The surface that the binder covers on this bacterial plasmid stabilization protein runs from an N-terminal strand across two helices. Leucines form a hydrophobic patch in the middle, and charged side chains line the rim. The 88-residue minibinder lays its first helix along this surface, with its fifth helix beside the strand.

Target sequence: MITLLAKAERDLRRIGPGPQRGRILAGLRDLDAGSDNLDTKALVGSAPWLRLRVGDYRVLYRDTDSAAGVVHVITRIVHRRELDRAVTTLPEG

Starting binder: GVSEEAKEVYLDLFKSRFSRYLNAVADRGYRELAERAKRLYREFLRMGPGDWERFIEEVERFIAEVAEVDPELAKKGPFVELLRRVLA

Predicted complex (target, then binder):
């Protein structure tokens, strides 16, 4: 399941309606479905945080367990040029 | 409350999950259940948000009926919490 944190919601608003937001939504659909073809990585030195690549954008998330299964908690959705800066602001794990 | 952007995401995820579930029911050969799932989805497309609480109850009953014949398939059912988040 997907949960968007407030910062991720603001990131989506900043991106705005358009093709890039549509691609990000499709990436979130695939993450929610547990697709095998997703481009995900652990963020080195920032456990437990992960990133999903969607074109020029990076979805920063962590996984947590719930009664209903795994929850992907999305904290940020940023352009790749902003990734290093966004990682330094991730909550401690 | 969730933002309009979050509501867009949650509604999109709900529709995607329901479509995948409909296809899974049909692929298992449960013709009558598949036709009922198609009818539920068409009803959803005609409904406004004011009807969604009743619709959620219908989907939950449908998932319970699937569980009687195929418990593993019922686990793949629509995740109505996504739609509840849009209502909140």
């Amino acid at each position: 399941m997907i949960t968007l944190l407030a910062k991720a919601e603001r990131d989506l608003r900043r991106i705005g309606p358009g093709p890039q937001r549509g691609r990000i939504l499709a990436g979130l659909r695939d993450l929610d479905a547990g697709s095998d073809n997703l481009d995900t990585k652990a963020l080195v030195g920032s456990a437990p945080w992960l990133r999903l690549r969607v074109g020029d954008y990076r979805v920063l998330y962590r996984d947590t367990d719930s009664a209903a299964g795994v929850v992907h908690v999305i904290t940020r959705i940023v352009h790749r040029r902003e990734l290093d800066r966004a990682v330094t602001t991730l909550p401690e794990g | 409350g969730v933002s309009e952007e979050a509501k867009e995401v949650y509604l999109d995820l709900f529709k995607s999950r329901f479509s995948r579930y409909l296809n899974a029911v049909a692929d298992r050969g449960y013709r009558e259940l598949a036709e009922r799932a198609k009818r539920l989805y068409r009803e959803f497309l005609r409904m406004g948000p004011g009807d969604w609480e009743r619709f959620i109850e219908e989907v939950e009953r449908f998932i319970a009926e699937v569980a009687e014949v195929d418990p593993e398939l019922a686990k793949k059912g629509p995740f109505v919490e996504l739609l509840r988040r849009v209502l909140a």

Every structure and every verdict on binding here comes from computation, not experiment. Each round mutates the incumbent, the best design so far, and is judged against it.

## Round 1: position 16

S16I replaces a serine in the binder's first helix that rests against the target's Arg29. The modelled interface deteriorates sharply. Ile16 still touches Arg29, but the binder's Arg20 loses its contacts with the target's Asp32 and Ala33. Despite new contacts from the fifth helix, the branched side chain probably fits poorly here.

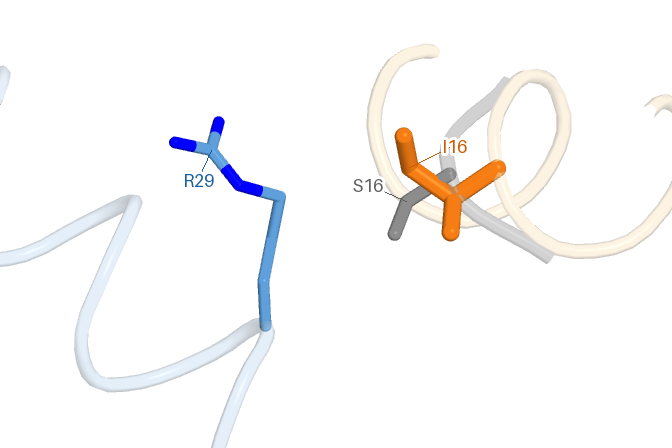
S16I beside the target's Arg29, with the old side chain gray, the new one orange and target residues blue. Only one of the repeated predictions is pictured each time, with dashes for its possible hydrogen bonds; some don't hold up in repeat predictions, and the text doesn't count them.

## Round 2: position 9

V9T alters a binder valine nestled among the target's Leu4, Leu25 and Leu28. Binding is predicted to weaken greatly, and no reliable bound arrangement emerges. Threonine has nearly the shape of valine, so the likely cost is burying a hydroxyl among leucine side chains that cannot hydrogen-bond to it.

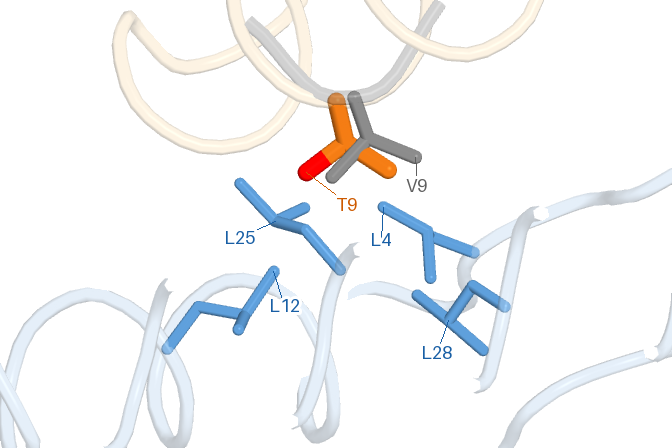
V9T with the target's Leu4, Leu12, Leu25 and Leu28.

## Round 3: positions 8, 9, 15 and 23

E8D/V9F/K15Y/N23T changes the same valine along with the binder's Glu8, which pairs with the target's Arg21 and touches Leu25. The binder's Lys15 and Asn23 have no lasting target contact. The set is expected to hurt badly, leaving the binder's placement uncertain. Phenylalanine may overfill the leucine patch, though no mutation can be singled out.

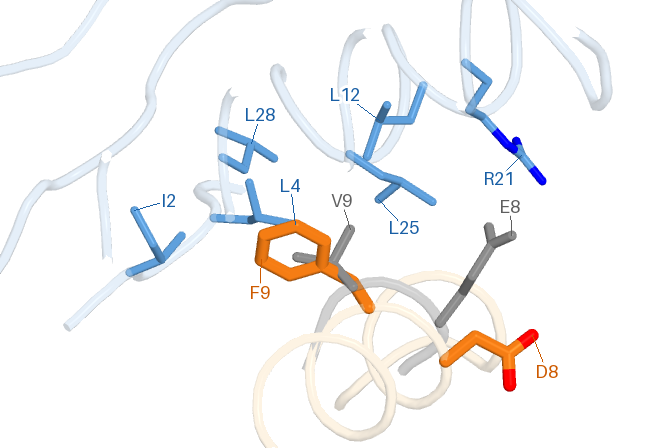
V9F and E8D overlaid on the incumbent's pose, near the target's Leu4, Arg21, Leu25 and Leu28.

## Round 4: position 9

V9I adds one carbon to the binder valine that meets the target's Leu4, Leu25 and Leu28. This is expected to reduce affinity. Ile9 touches the same leucines, but the binder's Glu8 slips off the target's Leu25. The site appears to select for size as well as hydrophobicity.

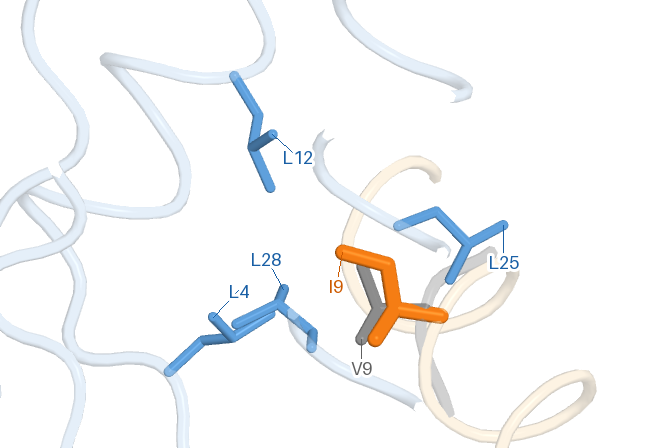
V9I among the target's Leu4, Leu12, Leu25 and Leu28.

## Round 5: positions 5 and 20

In E5A/R20L, the binder's Glu5 starts out against the target's Leu12 and salt-bridged to Arg13, while its Arg20 pairs with Asp32 and touches Ala33. The pair is predicted to weaken binding. Ala5 only grazes the target, and Leu20 finds no steady partner. Losing salt bridges at both ends of the interface is a plausible cause.

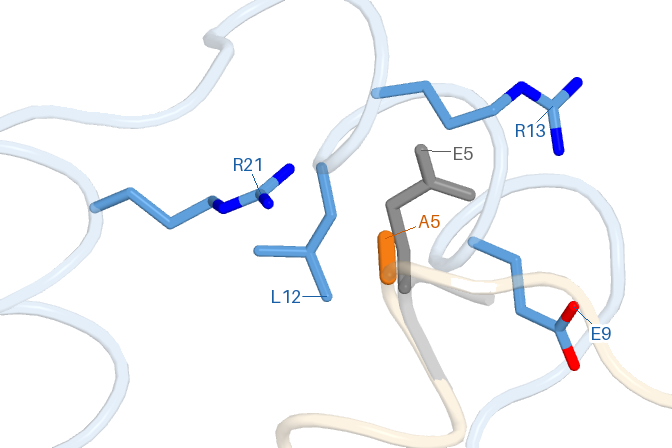
E5A near the target's Glu9, Leu12, Arg13 and Arg21.

## Round 6: positions 5, 10, 20 and 79

E5Q/Y10Q/R20F/F79E changes the binder residues paired with the target's Arg13 and Asp32, plus Tyr10, which hydrogen-bonds to the target's Leu4 backbone, and Phe79, which lies against its Met1. A steep loss of affinity is predicted, with no dependable pose. Removing charge pairs and aromatic side chains together may simply withdraw too much support.

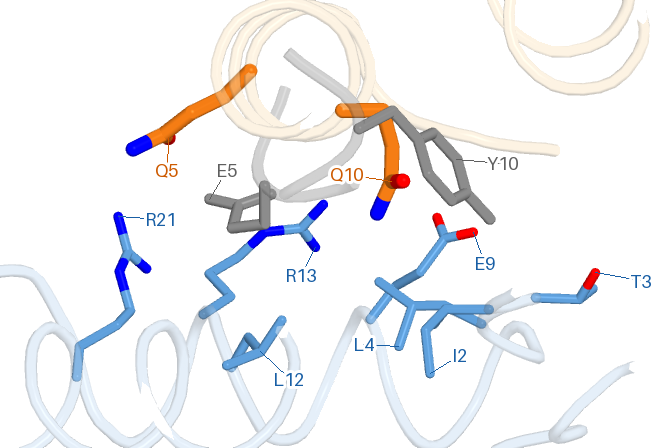
E5Q and Y10Q overlaid on the incumbent's pose, near the target's Leu4, Leu12 and Arg13.

## Round 7: positions 5 and 20

E5D/R20E shortens the binder's acid facing the target's Leu12 and Arg13, and reverses the charge facing Asp32 and Ala33. Predicted binding is essentially unchanged. Asp5 still touches Arg13 and now forms a salt bridge with the target's Arg21. Glu20 has no stable contact, and the binder's Ser16 leaves Arg29. Set beside round 5, this suggests that an acid at position 5 matters more than the salt bridge at 20.

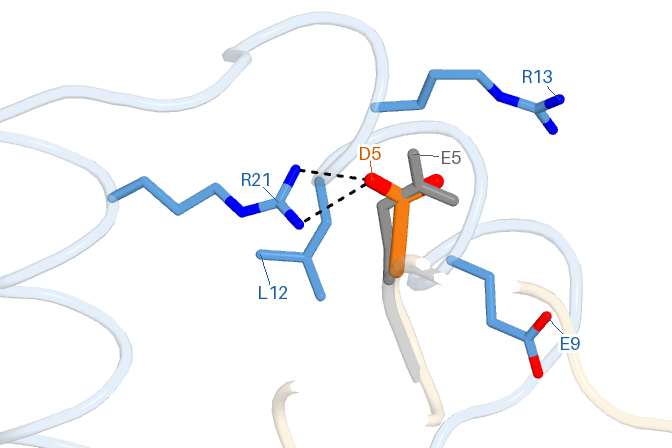
E5D with the target's Glu9, Leu12, Arg13 and Arg21.

## Round 8: positions 6, 12, 13 and 20

A6I/D12P/L13Y/R20I spans much of the binder's first helix. Ala6 touches the target's Glu9, Asp12 pairs with Arg29, Leu13 lies against Ile2, Arg29 and Asp32, and Arg20 pairs with Asp32. The modelled interface deteriorates severely, and the binder has no trustworthy placement. Proline, lacking a backbone NH, could disrupt the helix, although the other mutations may contribute.

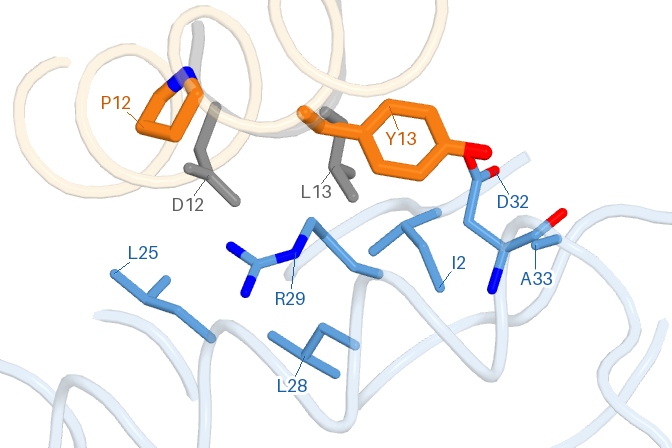
L13Y and D12P overlaid on the incumbent's pose, near the target's Ile2, Leu25, Arg29 and Asp32.

## Round 9: positions 10, 12, 13 and 81

Y10F/D12F/L13E/E81L alters the binder's hydrogen bond to the target's Leu4, its salt bridge to Arg29, its leucine against Ile2, Arg29 and Asp32, and a glutamate that brushes Met1. The combination is expected to hurt greatly, and the binder docks differently. Phe12 lies on the target's Leu25, Leu28 and Arg29, while Glu13 pairs with Arg13 but approaches the like-charged Glu9. Phe10 and Leu81 hold no contact. Swapping the acidic and hydrophobic character of neighbouring positions probably spoils the original match.

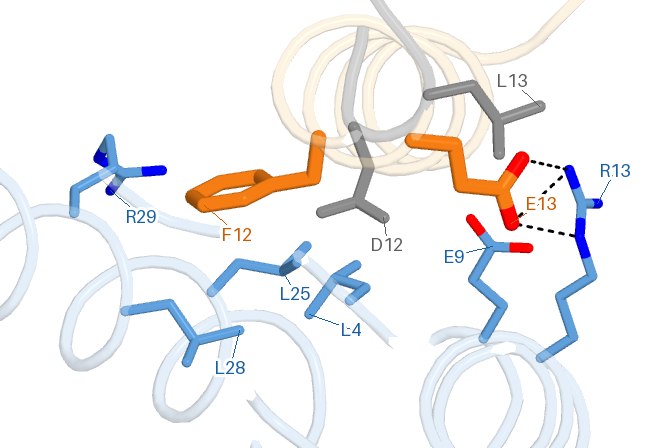
D12F and L13E, with the old binder overlaid on the new pose, near the target's Glu9, Arg13, Leu25 and Arg29.

## Round 10: positions 23, 24, 47 and 78

N23K/A24R/M47S/P78V changes binder residues with no steady hold on the target: two in the first helix, one in a loop and one in the fifth helix. The modelled interface improves, and this variant becomes the incumbent. Among the new residues only Val78 reaches the target, at Ala68. That hydrophobic contact, or relief of a proline's strain on the helix, may help, but the mutations are not tested separately.

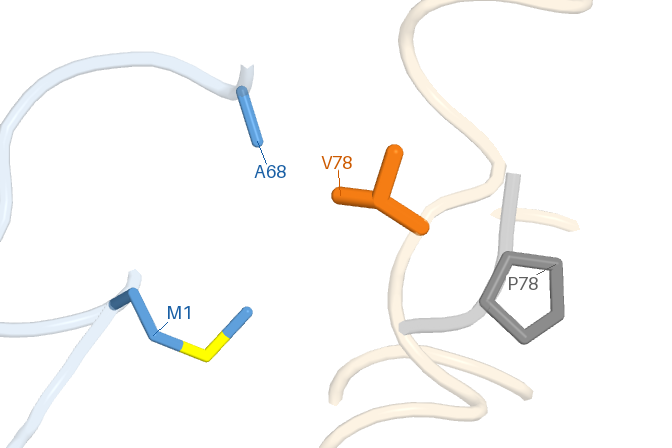
P78V, with the old binder overlaid on the new pose, near the target's Met1 and Ala68.

## Round 11: position 27

D27N removes a charge from a first-helix aspartate that has no regular contact with the target. Expected affinity stays about level, and the incumbent keeps Asp27. The asparagine finds no partner either, as suits a position outside the interface.

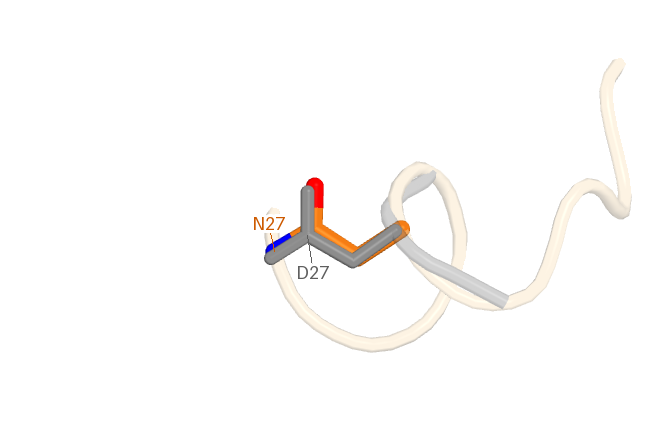
D27N, with no target residue close enough to be drawn.

## Round 12: positions 17 and 22

R17S/L22I replaces the binder's Arg17, salt-bridged to the target's Asp32, and Leu22, which makes no lasting target contact. Binding is predicted to strengthen, and both mutations are carried forward. Ser17 hydrogen-bonds to Asp32, while Ile22 stays off the target. The binder's Tyr10 now also packs against the target's Leu4, and its Asp12 against Leu25. The helix may be settling more closely, through either mutation or both.

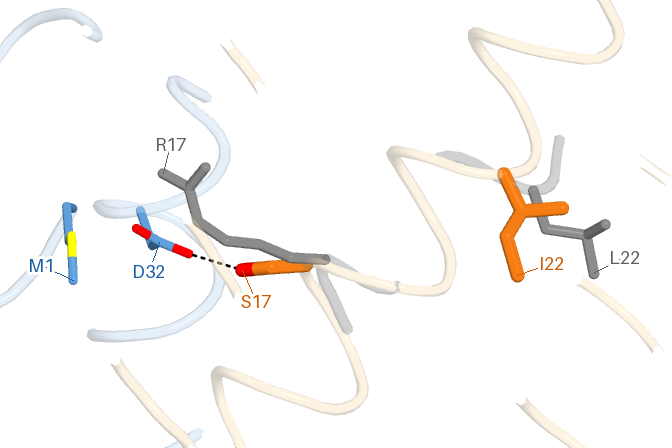
R17S and L22I with the target's Met1 and Asp32.

## Round 13: positions 5 and 12

E5Y/D12W puts aromatics in place of binder acids: Glu5, on the target's Leu12 and Arg13, and Asp12, on its Leu25 and Arg29. This is expected to reduce affinity substantially. Tyr5 hydrogen-bonds to the target's Arg21 and Trp12 lies on Leu25 and Ala26, but both salt bridges vanish. The binder's Ser3 and Ala6 also lose contacts with the target's Glu9. Ring packing seems a poor substitute for charge pairing here.

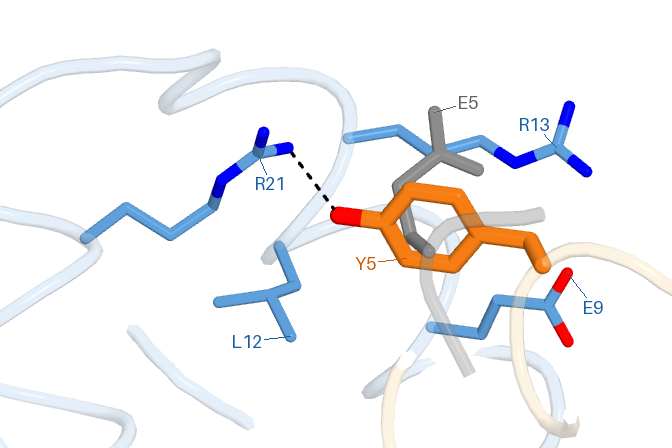
E5Y beside the target's Glu9, Leu12, Arg13 and Arg21.

## Round 14: position 16

S16Y enlarges the binder serine resting on the target's Arg29. The mutation is expected to hurt. Tyr16 keeps that contact, but the target's Asp32 loses its packing with the binder's Leu13 and its salt bridge with Arg20. As with isoleucine, extra bulk appears to displace neighbouring residues.

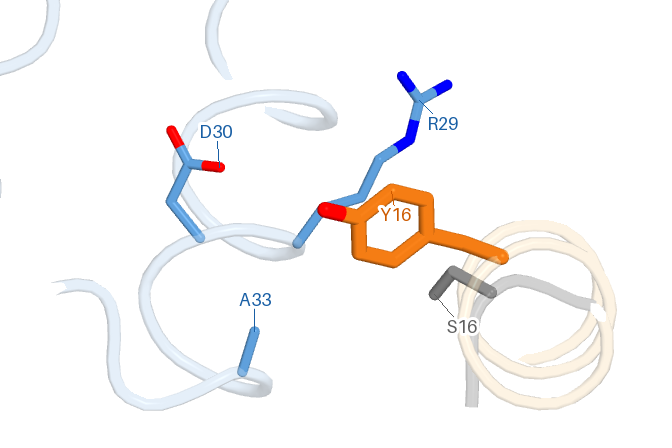
S16Y near the target's Arg29, Asp30 and Ala33.

## Round 15: positions 17 and 20

S17N/R20Y changes the binder's Ser17, hydrogen-bonded to the target's Asp32, and Arg20, which pairs with Asp32 and touches Ala33. Predicted binding weakens considerably. Asn17 preserves the hydrogen bond, but Tyr20 gains no foothold, and the binder's Tyr10 stops packing on the target's Leu4. Since round 7 tolerates losing Arg20, the missing salt bridge may not explain the whole decline.

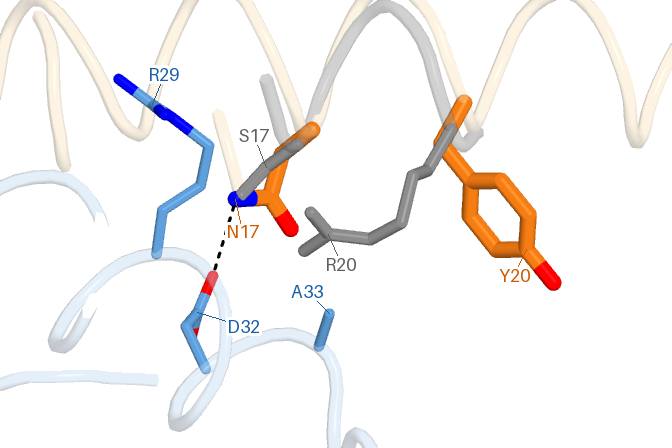
R20Y and S17N with the target's Arg29, Asp32 and Ala33.

## Round 16: positions 9 and 12

V9F/D12M replaces the binder's valine in the leucine patch and its aspartate against the target's Leu25 and Arg29. The modelled interface deteriorates markedly. Phe9 keeps the target's Leu4 but trades Leu25 and Leu28 for Leu12 and Arg21, while Met12 retains only Leu25. The binder's Ser3 and Glu5 lose contacts too. An oversized ring and a lost salt bridge are both plausible causes.

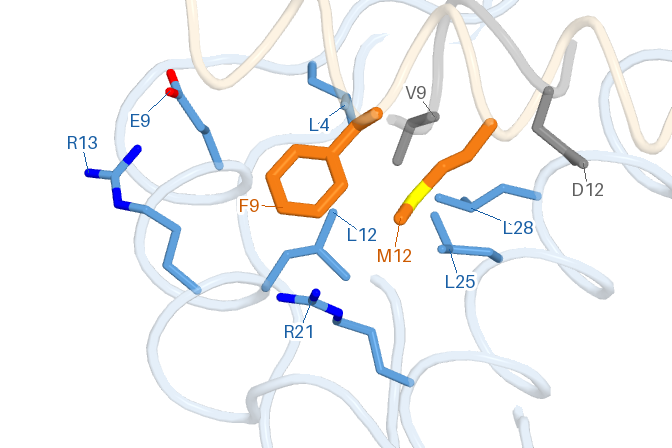
V9F and D12M near the target's Leu4, Leu12, Arg21, Leu25 and Leu28.

## Round 17: position 82

L82Y alters a leucine in the binder's fifth helix that lies against the target's Met1. It is expected to enhance affinity, and the variant becomes the incumbent. Tyr82 packs against Met1, Ile2 and Asp32, and hydrogen-bonds to Asp32 and the Ile2 backbone, while the binder's Ser17 releases Asp32. A ring tipped with a hydroxyl seems well suited to this junction of strand and helix, where nonpolar surface adjoins polar groups.

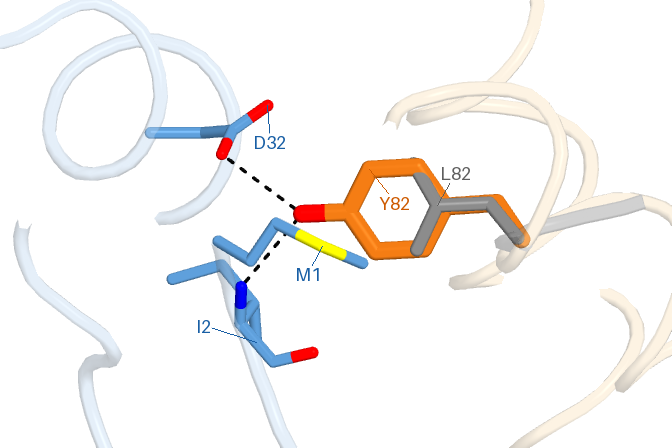
L82Y with the target's Met1, Ile2 and Asp32.

## What the target asks of a binder

The best design overall carries R17S/L22I/N23K/A24R/M47S/P78V/L82Y. Its interface is confidently modelled, and it is predicted to bind much more strongly than the starting binder.

Final binder: GVSEEAKEVYLDLFKSSFSRYIKRVADRGYRELAERAKRLYREFLRSGPGDWERFIEEVERFIAEVAEVDPELAKKGVFVEYLRRVLA

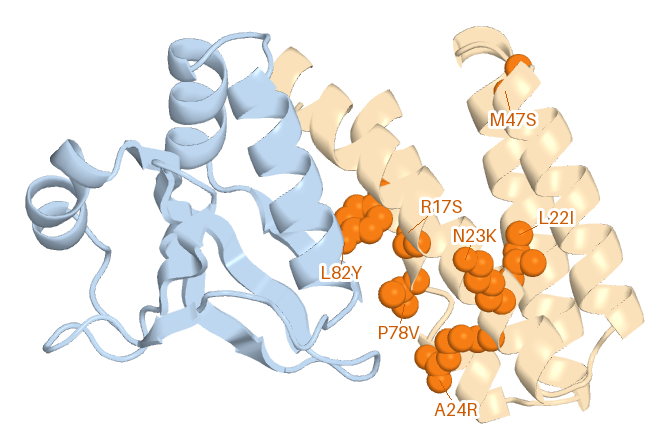
The final complex, with the target pale blue, the binder pale orange and side chains that differ from the start as orange spheres.

At the centre, the predictions favor a small hydrophobic side chain, valine, at binder position 9 against the target's Leu4 and Leu25, with Leu13 alongside on Ile2. Around it they favor acids at binder positions 5, 8 and 12, facing the target's Arg13, Arg21 and Arg29, although these are only tested alongside other mutations.

Along the target's strand, the favored design uses the binder's Tyr10, Tyr82 and Arg85 for backbone hydrogen bonds, and Val78 for packing on Met1 and Ala68. Tyr82 is the one gain traced to a single mutation. At the edges, the binder's Ser3 hydrogen-bonds to the target's Glu9, serines suit positions 16 and 17, and Arg20 pairs with Asp32 but appears replaceable in some settings.

The predictions argue against a polar or larger residue at binder position 9, bulk at 16, hydrophobic replacements for the acids at 5 and 12, and probably proline within the contact helix.